Scientist: At the centre of this site is a loop isoleucine whose backbone is open to hydrogen bonding. The target is a phospholipase/carboxylesterase/thioesterase domain-containing protein from Burkholderiales: MSDGSVVVARPQAPRALVLLFHGVGSSPANLVPLAQLIARQQPHARVVSVEGAHPASFGAGREWFPVAGVTEANRPERVAAALPSFESAVRKWQAEAGVAPAGTALVGFSQGAIMSLEATQAADLAHRVVAISGRFAQPPRQAPAGVTFRFVHGESDSVIPARFSVEAADRLRSLGADASAQLVPGLAHGIDDRAARLVLQALG

The starting binder is a nanobody, numbered sequentially along its chain: QLQLVESGGGLVQAGGSMRLSCAASRNIIDYVVGWHRQAPGKQRELVAKINGMFITDADSVKGRFTISRDNTKNTVYLQMNSLKVEDTAVYYCAAYDQSKKEEYWGQGTQVTVSS

The two are predicted to dock like this:
Amino acid sequence: MSDGSVVVARPQAPRALVLLFHGVGSSPANLVPLAQLIARQQPHARVVSVEGAHPASFGAGREWFPVAGVTEANRPERVAAALPSFESAVRKWQAEAGVAPAGTALVGFSQGAIMSLEATQAADLAHRVVAISGRFAQPPRQAPAGVTFRFVHGESDSVIPARFSVEAADRLRSLGADASAQLVPGLAHGIDDRAARLVLQALG
Amino acid sequence: QLQLVESGGGLVQAGGSMRLSCAASRNIIDYVVGWHRQAPGKQRELVAKINGMFITDADSVKGRFTISRDNTKNTVYLQMNSLKVEDTAVYYCAAYDQSKKEEYWGQGTQVTVSS
């Protein structure tokens, strides 16, 4: 899979695996500060910031699926096309850590959150998804067994409106999932210290 | 060389709002970008910055100011709400290339908040 992923914590016999997925045009290095906070909170976890599958269409950095020309109509198919590679990456890290889906948490930002959320609709990959400034490609269709969902979203986000997190959490709960959304006032598309604390709470 | 041009400053009454823009001469997705300000007789201070996905705000503006960027327009914004006389300053756009350790600055735009 990608060789540019950054392993932030490597305990000898990990009992948990935390995988972080960056946004479009970014890289694994940009999530390392958040990954380090997670590693301090969970000393028995393997913590990896995963590299996006493709070079971004514009600029430097990586992406999970093409964003150029993306619409509400075509996003589901673009995400679906990217899911096999995403699932393979998750399973590769699970095999290397010796940690099953029941010990795996996915922490995604923006496009990485979209992939993390949609992947659990398609496969048994994790027990927890923490979605930061993200959304589903389409409304969630089912409540995956044994998966908890935690959304953290800047209330002033003009890239992915915060209502996507609120509506997704509500829909997942109506389908029977353990899901919640927390909004951060005055925060745009990004992660500040308040959002980081909420992510740590969501994992703890 | 990366060029940064601020706009949107001016005179505003206390309690009002103002939006600053910073146009960059090329793509800034890989830069740490942000806003600093310098009030008369004071040192320049960070107002807000974006480093990758992370946003940092000064305590004095937290909850009132929102930094954002539009990478398709190579532009960084600062939305300033609930302005106070103490926010009067020259506001500078800044960009930092972490790999080359080089800083780039705009020439600044004056914001004056009257009571």

How do they meet?

Colleague: Every structure and binding effect here is computed rather than measured. In the binder's CDR2, M53 and I55 form backbone hydrogen bonds with that isoleucine, target I191, while F54 rests against it. The M53 side chain sits among target H22, N30, L31 and F109. From the framework, K62 forms a salt bridge with target D193, and T66 hydrogen-bonds to the backbone of target G186.

Scientist: Gain, loss or no change from M53E?

Colleague: A predicted gain, so this mutant becomes the current lead. Glutamate keeps the backbone pairing and the contacts with target L31 and F109. It trades those with H22 and N30 for hydrogen bonds to S26 and the G23 backbone, suggesting that this partly greasy pocket has polar groups methionine leaves unused.

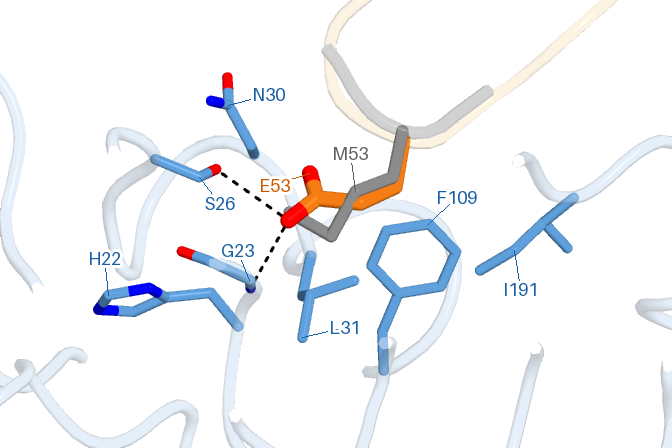
M53E among target G23, S26, L31 and F109, with the old side chain gray, the new one orange and target residues blue. Each close-up shows one of several predicted models, with close polar atoms joined by dashes; the discussion ignores those that don't recur across predictions.

Scientist: Does G52S+F54Y loosen the binder's hold?

Colleague: Yes, the modelled hold is reduced. Serine hydrogen-bonds to target N30, which glycine only grazes, and tyrosine adds target A196 to the ring's contacts with P33, L34 and I191. But the binder shifts, gaining some contacts elsewhere while I55 leaves target L187 and G190, and T66 leaves target A188. Those losses may outweigh the gains.

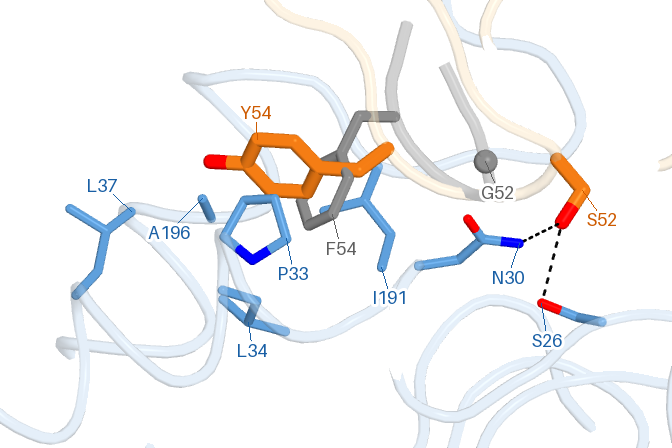
G52S+F54Y beside target N30, P33, L34, I191 and A196.

Scientist: Claim: E53Q binds better than the current lead. Agree or disagree?

Colleague: Disagree; it is predicted to be about equal, so glutamate stays. Glutamine keeps the hydrogen bonds to target G23 and S26, which implies that the negative charge is dispensable.

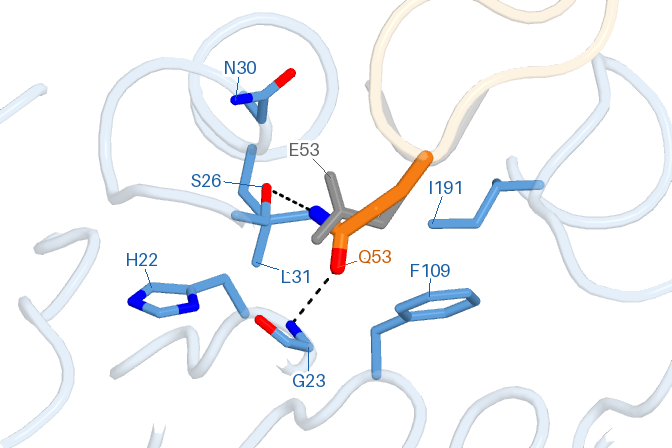
E53Q among target H22, G23, S26 and F109.

Scientist: Is E53L worse at binding than the current lead?

Colleague: Yes, far worse in the predictions, with no reliable placement on the target. Leucine cannot make glutamate's side-chain hydrogen bonds. Methionine lacks them too and still docks, so leucine's branched shape may also matter.

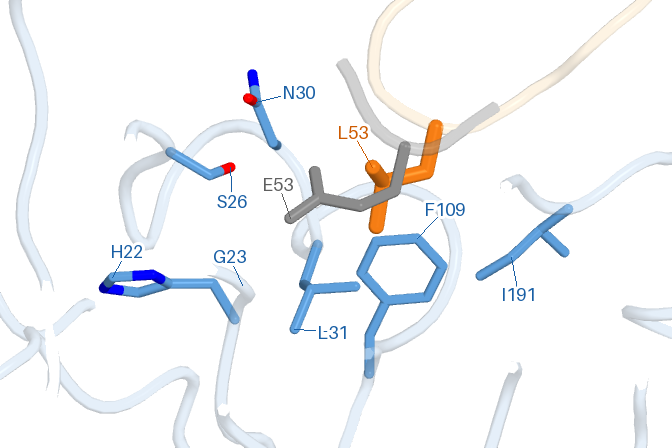
E53L among target G23, S26, L31 and F109.

Scientist: Gain, loss or no change from E53Y+F54H?

Colleague: A large predicted loss, and the binding mode is uncertain. Tyrosine may be too bulky for glutamate's pocket, and histidine too polar for the patch at target P33, L34 and I191. Either could be responsible.

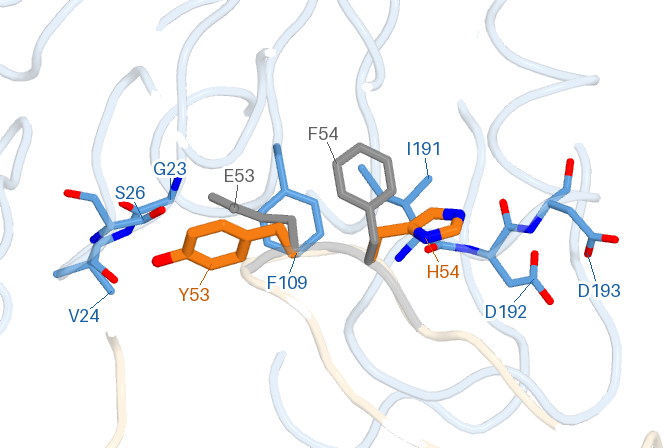
E53Y+F54H laid onto the earlier design's pose, near target G23, S26, F109 and I191.

Scientist: Does I55L reduce how well the binder holds on?

Colleague: Yes, the computed hold is weaker. Leucine keeps isoleucine's contacts with target L187 and G190 and its backbone bond to I191, and binder E53 even gains contact with target N30. The contacts don't explain this loss.

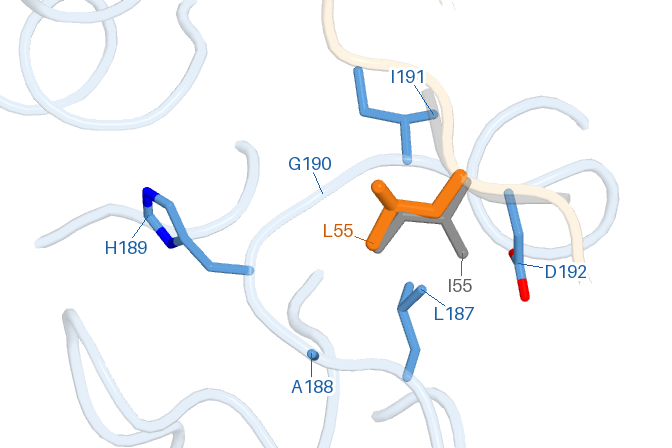
I55L beside target L187, G190 and I191.

Scientist: Claim: E53R improves on the current lead. Agree or disagree?

Colleague: Disagree; it is expected to bind far worse, and no dependable pose emerges. Arginine can hydrogen-bond, but its long, positive side chain probably fits poorly where glutamate reaches target G23 and S26.

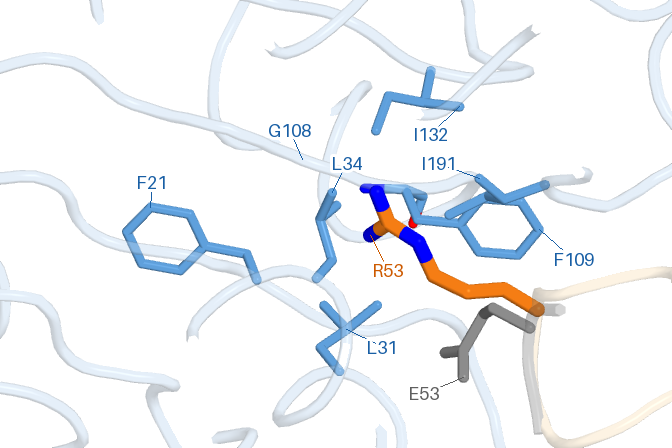
E53R laid onto the earlier design's pose, among target F21, L31, F109 and I132.

Scientist: Is G52S alone worse than the current lead?

Colleague: Yes, predicted binding is far worse, with no settled placement. Glycine, just touching target N30, may allow a tight fit or backbone turn that serine disfavors. Why serine does less harm alongside F54Y is unclear.

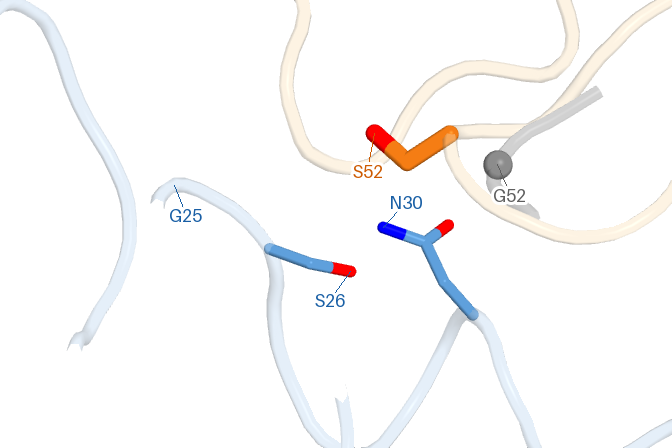
G52S near target G25, S26 and N30.

Scientist: Gain, loss or no change from E53M+E102K?

Colleague: A predicted loss. Restoring methionine gives up the hydrogen bonds to target G23 and S26, though binder K62 gains contact with target R194. Position 102, in CDR3, has no lasting contact either way. The result fits the earlier preference for glutamate, but lysine may contribute.

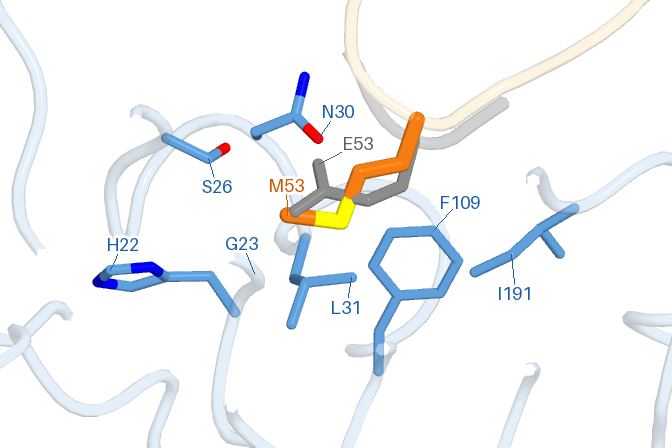
E53M among target G23, S26, N30, L31 and F109.

Scientist: Does E53V+F54V weaken the hold?

Colleague: Yes, the modelled hold drops sharply, leaving no trustworthy pose. Two short, branched side chains replace glutamate's polar tip and the ring lying against target P33 and L34. Either removal could matter.

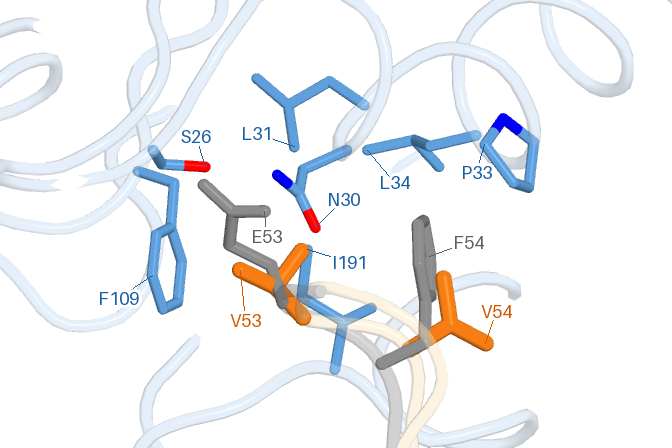
E53V+F54V near target S26, P33, L34, F109 and I191.

Scientist: Claim: I29L makes a better binder. Agree or disagree?

Colleague: Disagree; it is predicted to bind worse. This CDR1 residue moves its contact from target G25 to S26, while binder E53 picks up target N30. Such small changes offer no clear explanation.

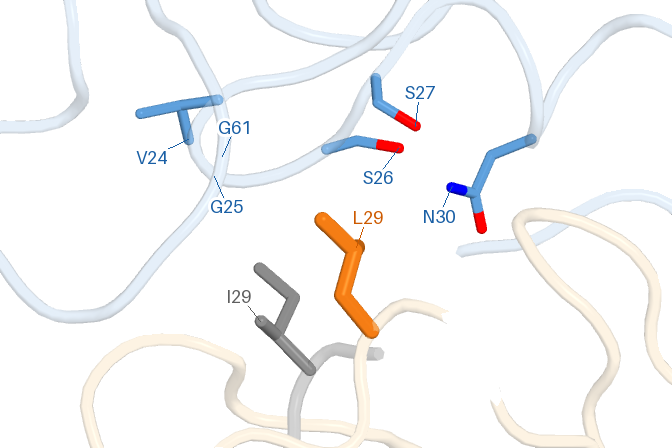
I29L beside target G25, S26 and N30.

Scientist: Is E53R+F54I worse than the current lead?

Colleague: Yes, computed binding is far worse, with no convincing placement. Arginine alone already does comparable damage in glutamate's pocket, so this says little about replacing the ring with isoleucine.

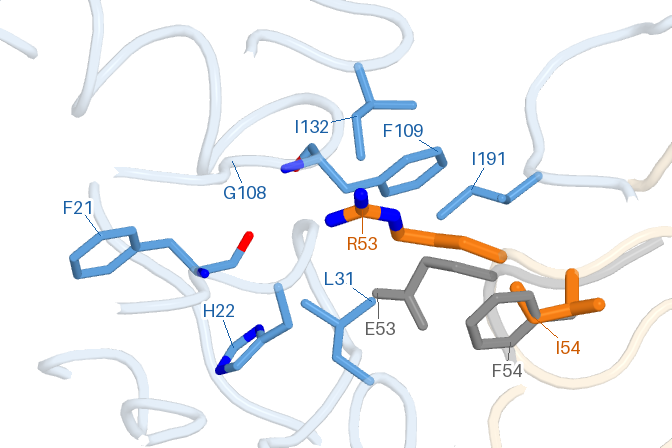
E53R+F54I laid onto the earlier design's pose, near target F21, L31, F109 and I191.

Scientist: Gain, loss or no change from E53S+E103R?

Colleague: A predicted gain, and both substitutions enter the current lead. Serine gives up glutamate's bonds to target G23 and S26 and instead hydrogen-bonds to N30 through both side chain and backbone. It still touches target F109 and pairs with I191. Position 103, in CDR3, has no stable contact before or after. Serine is the more visible explanation, but neither substitution is tested alone.

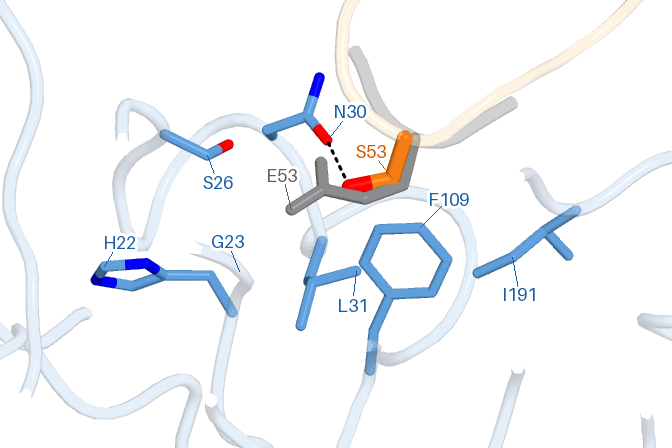
E53S among target S26, N30, F109 and I191.

Scientist: Does D57L reduce the hold?

Colleague: Yes, the expected hold is weaker. Binder D57 lies near target D192, so removing one of two like charges might look helpful. Yet leucine finds no steady contact. Perhaps it leaves a greasy group exposed, but the contacts don't settle the cause.

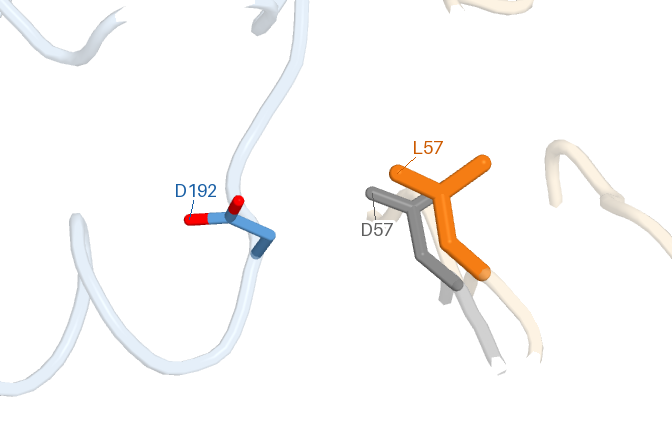
D57L near target D192.

Scientist: Claim: F54L beats the current lead. Agree or disagree?

Colleague: Disagree; predicted binding is far worse, and the pose becomes unreliable. Phenylalanine now spans target N30, L31, P33, L34 and I191. Leucine is also hydrophobic, so the patch seems to need the breadth of a ring.

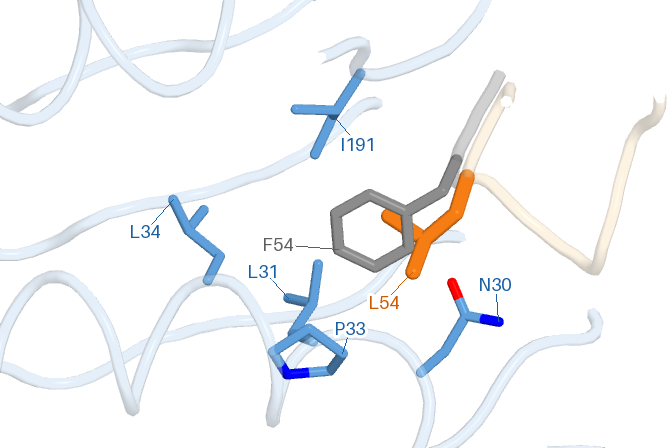
F54L beside target N30, L31, P33, L34 and I191.

Scientist: Is I29V+F54R worse at binding?

Colleague: Yes, far worse as modelled, without a well-defined pose. Valine shortens a residue that only brushes target F58 and G59, while arginine brings charge to the ring's largely nonpolar patch. Arginine is the likelier cause, though this mutant doesn't isolate it.

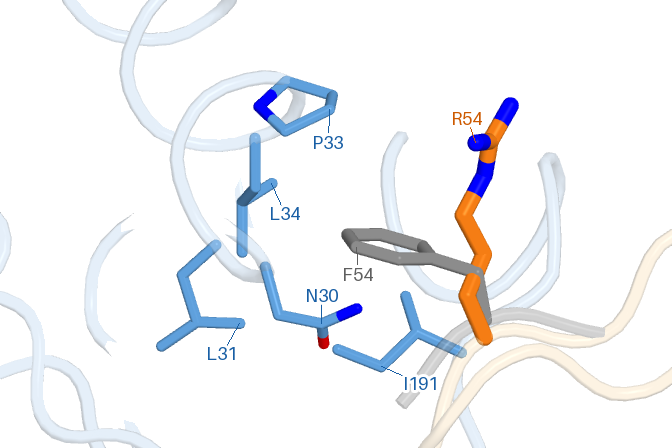
F54R laid onto the earlier design's pose, near target P33, L34 and I191.

Scientist: Gain, loss or no change from F54W?

Colleague: A predicted gain, making this the current lead. Tryptophan no longer leans on target N30 and L31, but it still covers P33, L34 and I191 and adds a hydrogen bond to the N30 backbone. Binder S53 also settles against target I191. The indole probably suits this spot by combining a broad face with a hydrogen-bond donor.

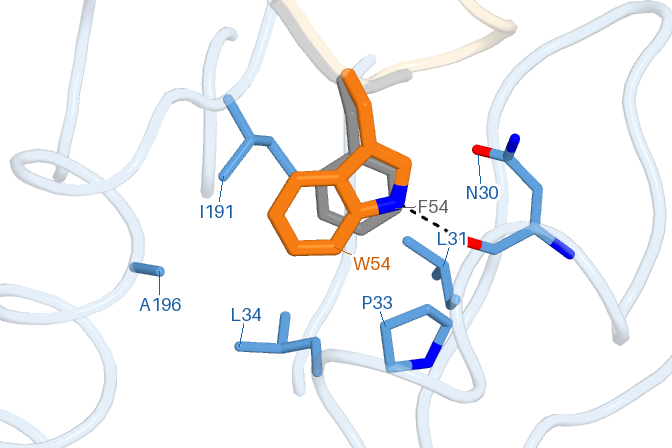
F54W beside target N30, P33, L34 and I191.

Scientist: Which design is best overall?

Colleague: The one carrying M53S+F54W+E103R, predicted to bind far better than the start, with a confidently modelled interface: QLQLVESGGGLVQAGGSMRLSCAASRNIIDYVVGWHRQAPGKQRELVAKINGSWITDADSVKGRFTISRDNTKNTVYLQMNSLKVEDTAVYYCAAYDQSKKERYWGQGTQVTVSS

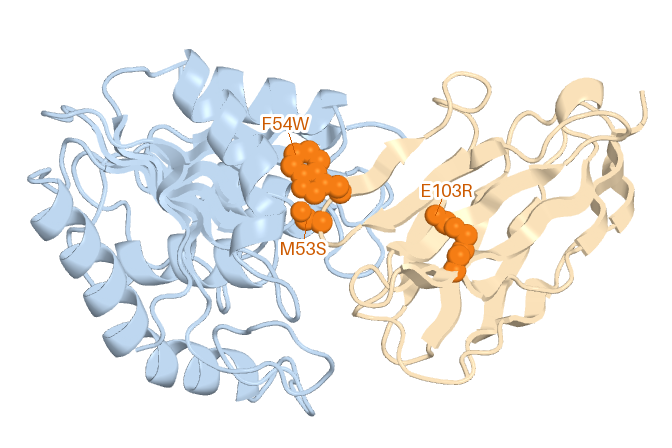
The final complex, with the target pale blue, the binder pale orange and the side chains from M53S+F54W+E103R as orange spheres.

Scientist: What does this target want from a binder?

Colleague: The predictions favor a CDR2 whose positions 53 and 55 pair with the backbone of target I191. At 53 they favor a small or medium polar side chain: glutamate or glutamine reaching target G23 and S26, or serine reaching N30, seen only together with R103. At 54 they favor a large aromatic ring over target P33 and L34, especially tryptophan. Binder I55 lies along target L187, A188 and G190, while I29 and D30 meet target F58 to A60, and T66 bonds to target G186.

They also favor keeping glycine at 52, isoleucine at 29 and 55, and aspartate at 57 despite its like-charged neighbour. They disfavor leucine or arginine at 53 and losing the ring at 54. Even the mild exchange of isoleucine for leucine costs predicted binding at both positions tried.